# Tuning a nanobody against an epoxide hydrolase domain

A lone tryptophan sits among methionines and prolines at this largely nonpolar site on the target, a bacterial limonene-1,2-epoxide hydrolase domain-containing protein. All structures and binding effects here are computed, not measured.

Target sequence: MTTPIETINAFMAAVAVKDYDTALRYIAPTCEYDNVPMGKVVGPDGVRAVLQPFFAPTIANEFHILRSLADGPLVFLERLDRHQLESGWVELPVTGVFEVHDGLITLWRDYFDLNTIMSKWPMP

Starting nanobody: EVQLVESGGGLVQPGRSLTLSCAASGFSVSEFYMGWYRQAPGKQRELVAAIFRERIYYADSVKGRFTISRDNAKNSIYLQMNSLRPEDTALYYCAARHYIFPYGYWGQGTQVTVSS

Here is the predicted structure of the unmutated complex.
């Protein structure tokens, strides 16, 4: 009943407010989370291990969908991700490819400029 | 124990060159996003150059003048600084950041001063 785009929107909304317990319910045990410039992890525990520390220094997060195209379980999103750090807002253009099966995300692959993130994010 | 030890800083005249070195221990430089940061007095620390796998980054202010390199056998990175300007004066730090997880290491820094 829920469309793949609706699943992704609900997931992103939970991530934006750092509600990982809600967010991870949308992640399949086999989900491949691939940050293409960096590397990939698998499953809800892998996704949490990336997202939770990445968003730790953020004050606010916004995921603006600029364009979308869906064909069955396959969804392409063009986004502008905005993250508020103590130093100011960082804007990151992202293109993401998702697959959603039975209300669960099985693929989340993001293409973006690594140095935009690495030059702005505080060192831990 | 992880350590990053910078060397090669000093006082140089404008237009001259310096090579900074950073020797790492306790981890492999090939497995981290390795970078050179600098901090001038009263300014925020900024990323100057970085290397990760086949990707290299330079800040606009140093493109064409600075070159980062990595020597896996010596577990070291280098910053060749050519055509130095007074505005390059800063404390230069070697840094390592894990490519997925949010932990990293800093060196103690090496001073570069460019003045007549």
């Amino acid at each position: 009943m829920t469309t793949p785009i609706e699943t992704i929107n609900a997931f992103m909304a939970a991530v934006a407010v750092k509600d990982y317990d809600t967010a991870l319910r949308y992640i399949a045990p086999t989900c491949e989370y691939d940050n293409v410039p960096m590397g990939k992890v698998v499953g809800p525990d892998g996704v949490r291990a990336v997202l939770q520390p990445f968003f730790a220094p953020t004050i606010a997060n916004e995921f603006h969908i600029l364009r979308s195209l869906a064909d069955g379980p396959l969804v392409f999103l063009e986004r502008l991700d905005r993250h508020q750090l103590e130093s100011g807002w960082v804007e990151l253009p992202v293109t993401g490819v998702f697959e959603v099966h039975d209300g669960l995300i099985t693929l989340w692959r993001d293409y973006f400029d690594l140095n935009t993130i690495m030059s702005k994010w505080p060192m831990p | 124990e992880v350590q990053l030890v910078e060397s090669g800083g000093g006082l140089v005249q404008p237009g001259r060159s310096l090579t900074l070195s950073c020797a790492a221990s306790g981890f492999s430089v090939s497995e981290f996003y390795m970078g050179w940061y600098r901090q001038a007095p009263g300014k925020q620390r900024e990323l100057v150059a970085a290397i990760f796998r086949e990707r290299i980054y330079y800040a606009d202010s140093v493109k064409g003048r600075f070159t980062i390199s990595r020597d896996n056998a010596k577990n070291s990175i280098y910053l060749q600084m050519n055509s130095l300007r007074p505005e390059d004066t800063a404390l230069y730090y070697c840094a390592a950041r894990h490519y997925i997880f949010p932990y990293g290491y800093w060196g103690q820094g090496t001073q570069v001063t460019v003045s007549s």

Numbering runs sequentially along each chain, without an antibody scheme. Every substitution is in the binder and is compared with the reference, the best design so far.

## 1. F52M

Phe52 in CDR2 grazes target Pro37, Met38 and Leu114. Would F52M leave binding unaffected?

Yes, predicted binding is essentially unchanged, and Phe52 stays. Methionine rests against target Leu114, while contacts gained and lost in CDR3 may offset each other.

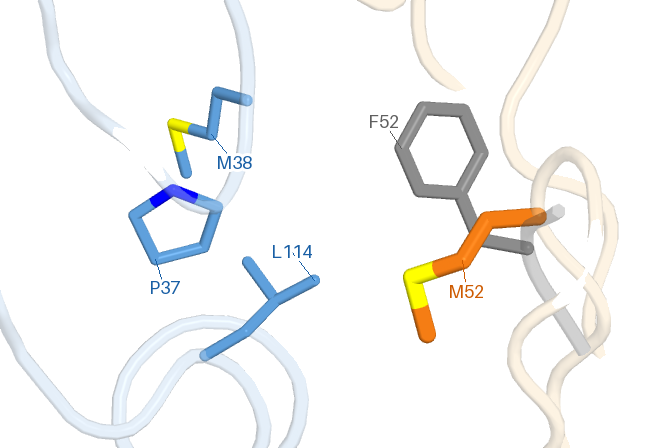
F52M near target Pro37, Met38 and Leu114, with the old side chain gray, the new one orange and target residues blue. The close-ups each come from a single predicted structure, whose polar contacts are dashed; a bond that most other predictions lack is treated as absent in the text.

## 2. F101E

Phe101 in CDR3 lies against target Ala49. Could F101E cost the binder some grip?

Yes, the predicted grip loosens, so the reference stands. No reliable pose emerges, but a charge probably suits this nonpolar spot poorly.

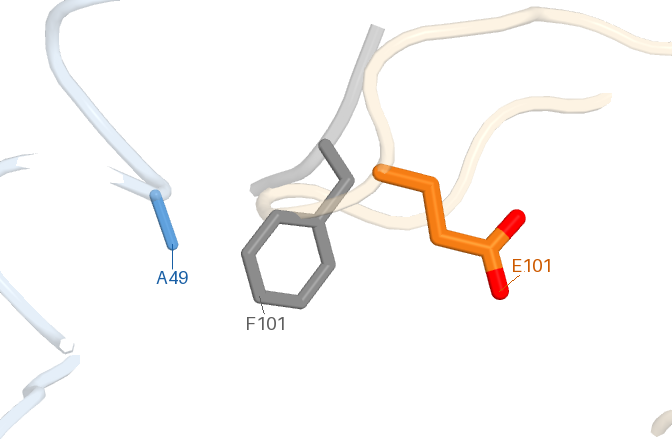
F101E beside target Ala49.

## 3. I100L/F101L

In CDR3, Ile100 touches target Gly39 and Phe101 touches target Ala49. Does I100L/F101L damage binding?

It doesn't; predicted binding improves, and this becomes the reference. Leu100 meets target Val41, while Leu101 has no stable partner. Leucine's shape may fit better, but neither substitution can be credited alone.

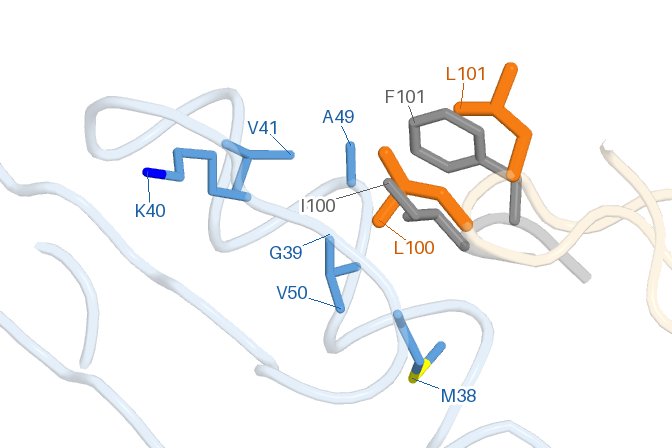
I100L/F101L near target Gly39, Val41 and Ala49.

## 4. I56N/R97I

Ile56 in CDR2 brushes target Asn115. Arg97 in CDR3 lies along target Met118, Met123 and Pro124 and hydrogen-bonds to the target backbone at Trp121 and Pro122. Is binding preserved, improved or reduced following I56N/R97I?

Greatly reduced, the prediction says, and both are dropped. The pose is uncertain. Isoleucine's side chain cannot donate hydrogen bonds, a plausible cause, though Asn56 may contribute.

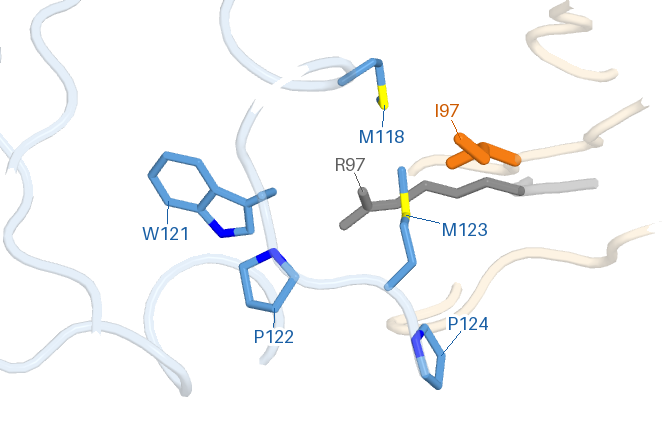
R97I near target Met118, Trp121, Pro122 and Met123.

## 5. P102M

Pro102 in CDR3 rests on target Pro53. Would the P102M variant outcompete the reference?

It is predicted to, and it becomes the reference. Met102 reaches target Phe54, Met118 and Trp121, suggesting that a long, flexible side chain fills hydrophobic space beyond proline's reach.

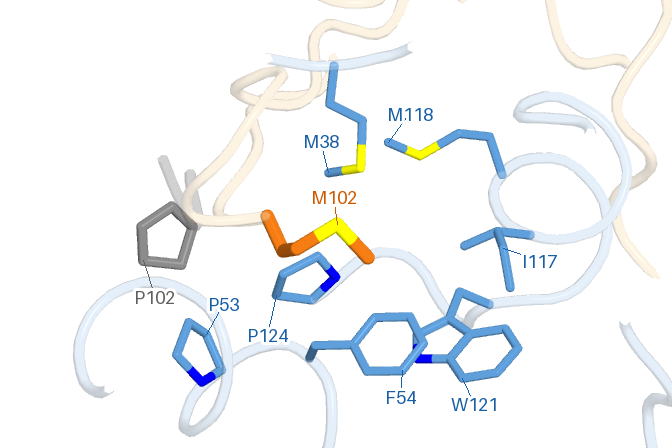
P102M among target Pro53, Phe54, Met118 and Trp121.

## 6. A96I

Ala96 in CDR3 only skims target Met123. If built, would the A96I variant beat the reference?

Probably not; it is predicted to fall short, so alanine stays. Ile96 also skims Met123, and binder Arg97 even gains a hydrogen bond. The contacts do not explain the decline.

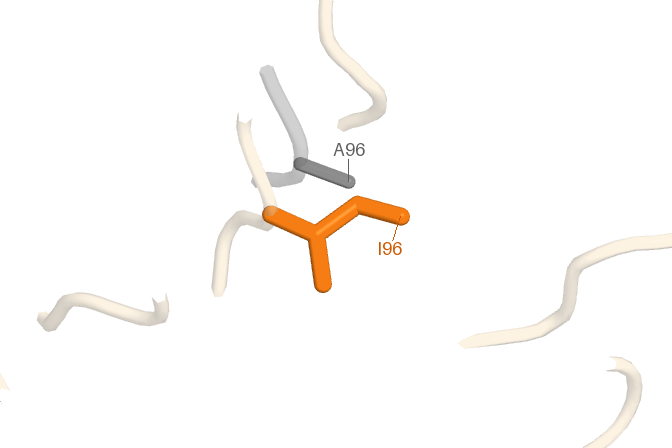
A96I, with no target residue close enough to draw.

## 7. Y57T/R97L

Tyr57 in CDR2 touches target Asn115. Binder Arg97 contacts target Met118, Trp121 and Met123 and makes two hydrogen bonds to the target backbone. Would Y57T/R97L leave binding unaffected?

No, predicted binding drops sharply, and neither is kept. There is no dependable pose. Losing arginine's hydrogen bonds is again a likely cause, but Thr57 may share the blame.

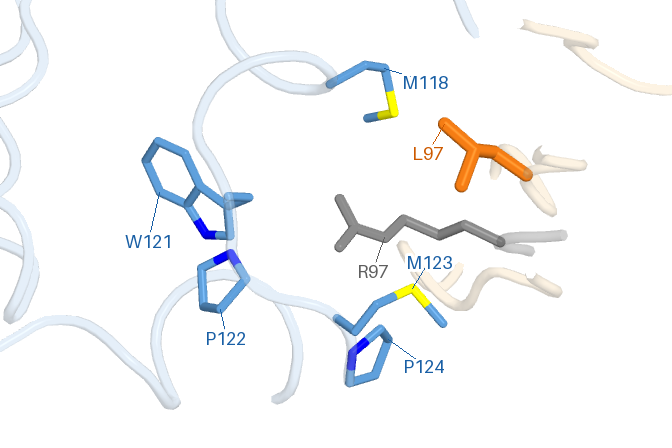
R97L near target Met118, Trp121, Pro122 and Met123.

## 8. A96W

Binder Ala96 still has only marginal contact with target Met123. Could A96W weaken the grip?

Yes, the modelled grip loosens, and alanine remains. Trp96 hardly reaches Met123, although contacts appear elsewhere. Since isoleucine also fares worse, bulk here may disturb the base of CDR3.

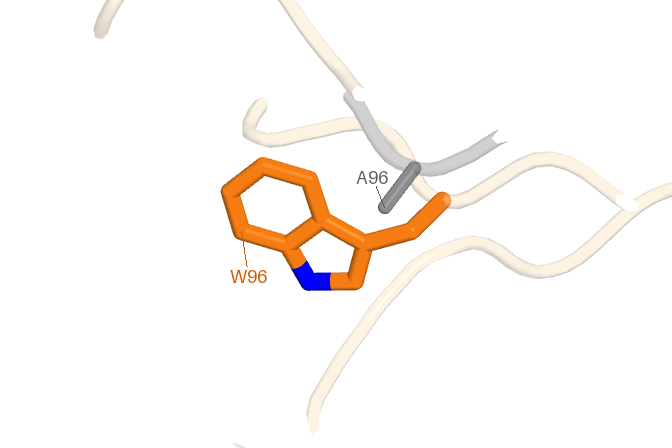
A96W, with no target residue close enough to draw.

## 9. R53G

Arg53 in CDR2 hydrogen-bonds to the backbone of target Met38. Does R53G damage binding?

It does; computed binding suffers, so arginine is retained. Gly53 makes no lasting contact, presumably because it lacks a side chain, and it may also loosen the loop.

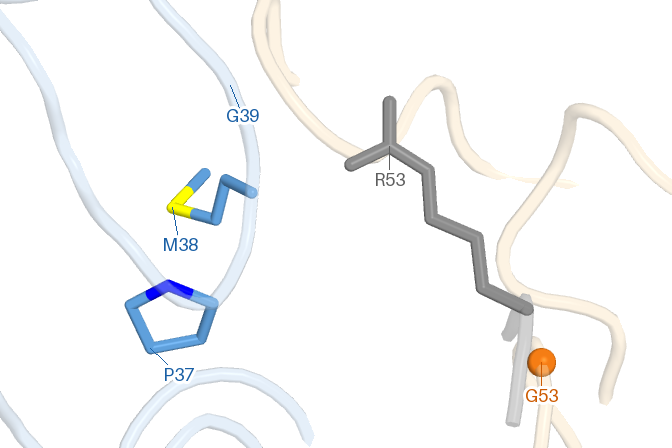
R53G beside target Pro37, Met38 and Gly39.

## 10. L101Y

In the current reference, binder Leu101 touches target Ala49. Is binding preserved, improved or reduced following L101Y?

Improved, by prediction, and tyrosine is carried forward. It covers both Ala49 and Val50 of the target, so its broad ring probably buries more of this helix.

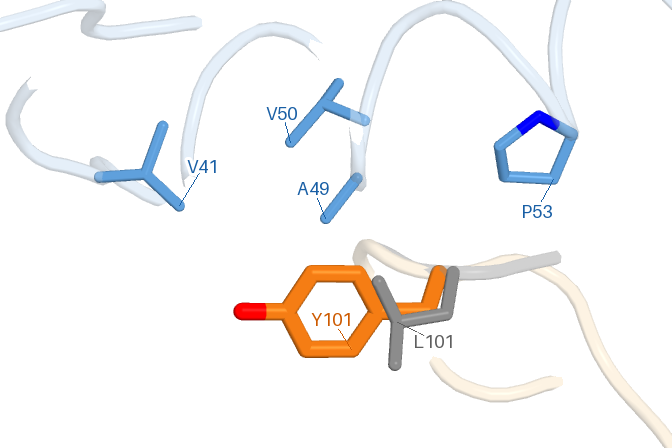
L101Y near target Val41, Ala49, Val50 and Pro53.

## 11. L100D

Binder Leu100 nestles against target Met38, Gly39 and Val50. Would the L100D variant outcompete the reference?

No, it is expected to lose by a wide margin, and leucine stays. Asp100 merely grazes target Ala49, and binder Tyr33 loses its hydrogen bond. Stripping water from a carboxylate is probably too costly on this greasy patch.

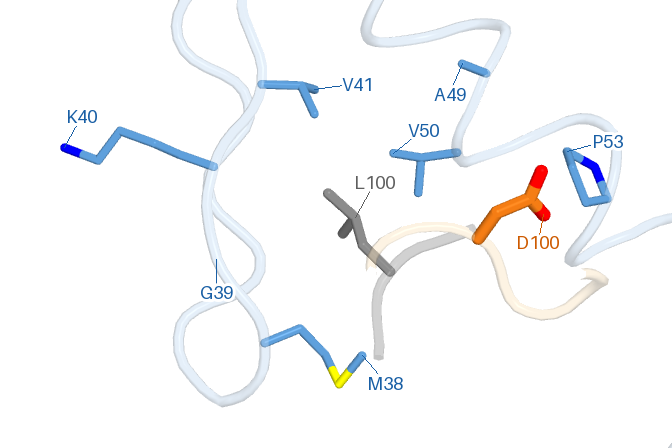
L100D near target Met38, Gly39, Ala49 and Val50.

## 12. Y99L

Tyr99 in CDR3 leans on target Met38. If built, would the Y99L variant beat the reference?

Most likely, according to the prediction, and it becomes the reference. Leu99 spans target Met38 and Leu114. That hydrophobic bridge may outweigh the hydrogen bond that binder Arg53 loses.

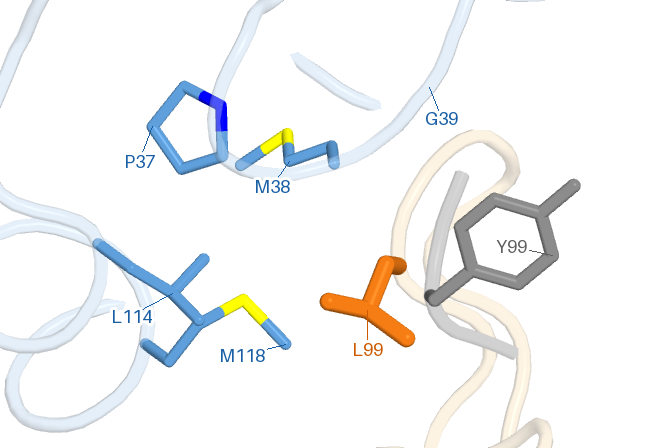
Y99L near target Met38, Leu114 and Met118.

## 13. L100E

Binder Leu100 still sits against target Met38, Gly39 and Val50. Is it true that L100E would leave binding unaffected?

No, predicted binding falls steeply, and the reference holds. Glu100 only brushes target Val41, Ala49 and Val50. Being longer than aspartate brings no rescue, which points to charge as the problem.

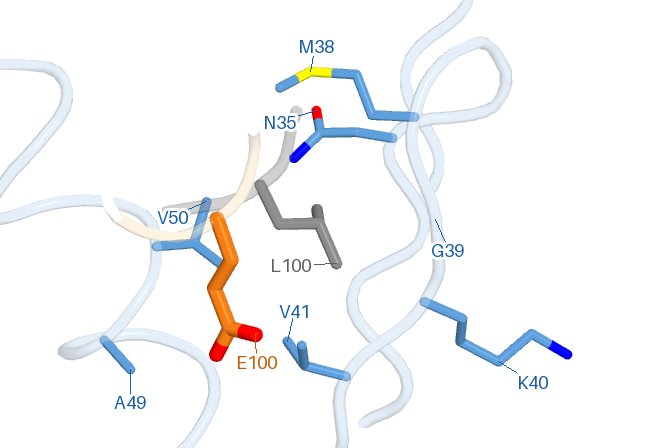
L100E near target Met38, Val41, Ala49 and Val50.

## 14. Y57H

Binder Tyr57 now lies across target Asn115 and Ser119. Could Y57H cost some grip?

Yes, the computed grip slackens, so tyrosine stays. His57 scarcely reaches either residue, and binder Tyr33 and Leu47 lose contacts with the same helix, despite gains elsewhere. The smaller ring may support this edge less well.

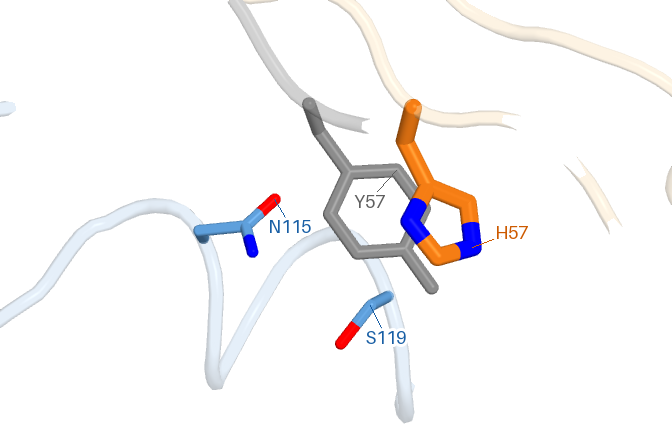
Y57H beside target Asn115 and Ser119.

## 15. Y33Q

Tyr33 in CDR1 contacts target Leu114 and Met118 and hydrogen-bonds to target Asn115. Does Y33Q damage binding?

It doesn't; modelled binding improves, and glutamine is adopted. Gln33 touches target Met118 and hydrogen-bonds to its backbone. That bond may explain the gain, although several other contacts shift too.

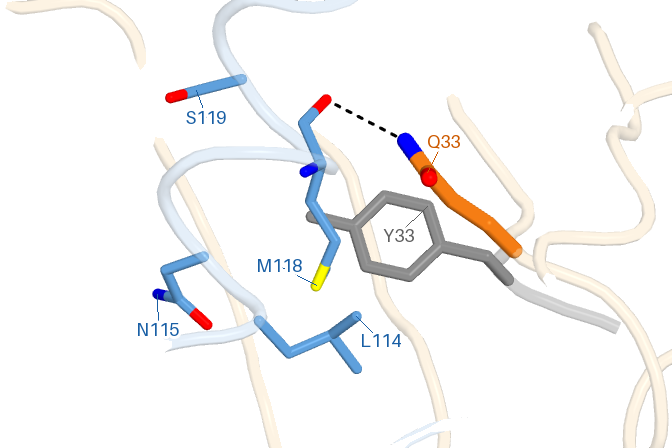
Y33Q near target Leu114, Asn115 and Met118.

## 16. Q33F

Binder Gln33 holds target Met118 through packing and a hydrogen bond. Is binding preserved, improved or reduced following Q33F?

Reduced, in the prediction, so glutamine remains. Phe33 keeps the packing but cannot form the bond, supporting the idea that a donor matters here.

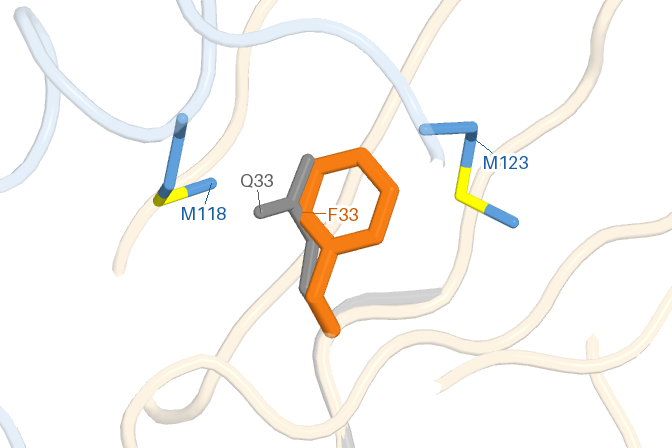
Q33F near target Met118 and Met123.

## 17. R55V

Arg55 in CDR2 rests against target Leu114 and Met118. Would the R55V variant outcompete the reference?

Plausibly not; they are predicted to be evenly matched, and arginine stays. Val55 touches the same pair, suggesting that nonpolar contact matters more here than charge.

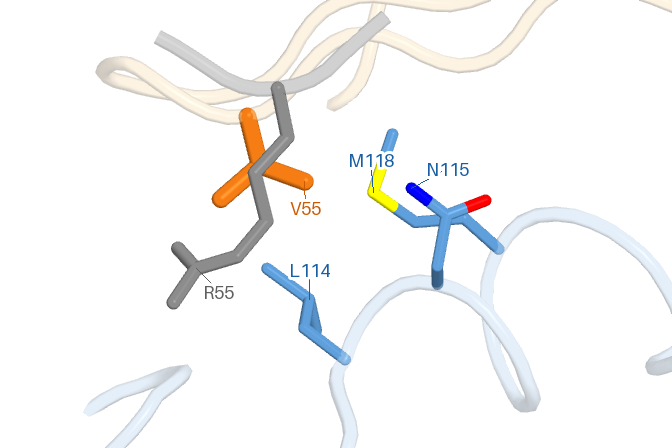
R55V near target Leu114, Asn115 and Met118.

## 18. F52Y

Binder Phe52 now presses on target Leu114 and Met118. If built, would the F52Y variant beat the reference?

Probably not; predicted binding is about even, and phenylalanine stays. Tyr52 keeps both contacts, and its hydroxyl appears to add little.

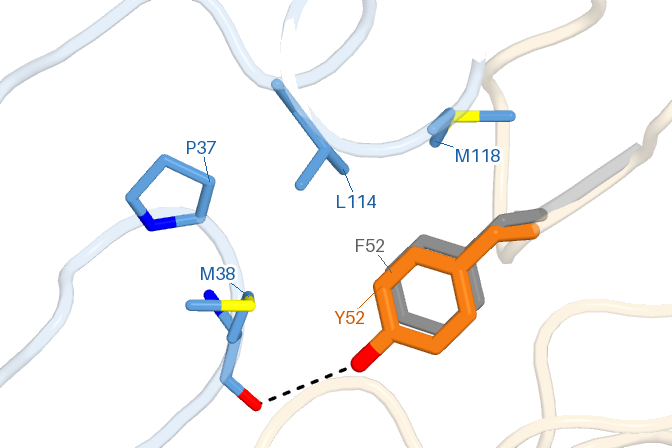
F52Y near target Met38, Leu114 and Met118.

## The best design and what the target wants

The best design comes from trial 15 and carries Y33Q/Y99L/I100L/F101Y/P102M. It is predicted to bind far better than the start, with a confidently modelled interface.

Final sequence: EVQLVESGGGLVQPGRSLTLSCAASGFSVSEFQMGWYRQAPGKQRELVAAIFRERIYYADSVKGRFTISRDNAKNSIYLQMNSLRPEDTALYYCAARHLLYMYGYWGQGTQVTVSS

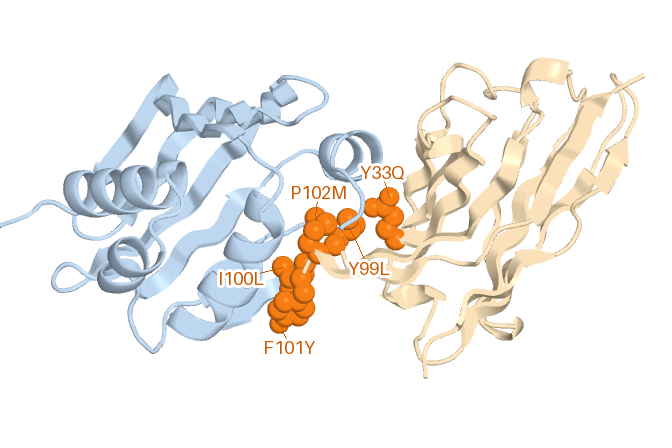
The final complex, with the target pale blue, the binder pale orange and side chains that differ from the start as orange spheres.

The predictions favor a hydrophobic run in CDR3. Leu99 bridges target Met38 and Leu114, Leu100 covers target Met38, Gly39 and Val50, Tyr101 spreads over target Val41, Ala49 and Val50, and flexible Met102 reaches target Pro53, Phe54 and Trp121.

They also favor hydrogen-bond donors facing the target backbone: binder Gln33 at Met118, Arg53 at Pro37, and Arg97 at Met118, Trp121 and Pro122. Arg97 looks central, although it is never replaced alone. Binder position 57 prefers tyrosine to histidine, while 52 and 55 tolerate the alternatives tried.

The predictions argue against acidic side chains at binder positions 100 and 101, bulk at 96, and removing the donors at 33, 53 and probably 97.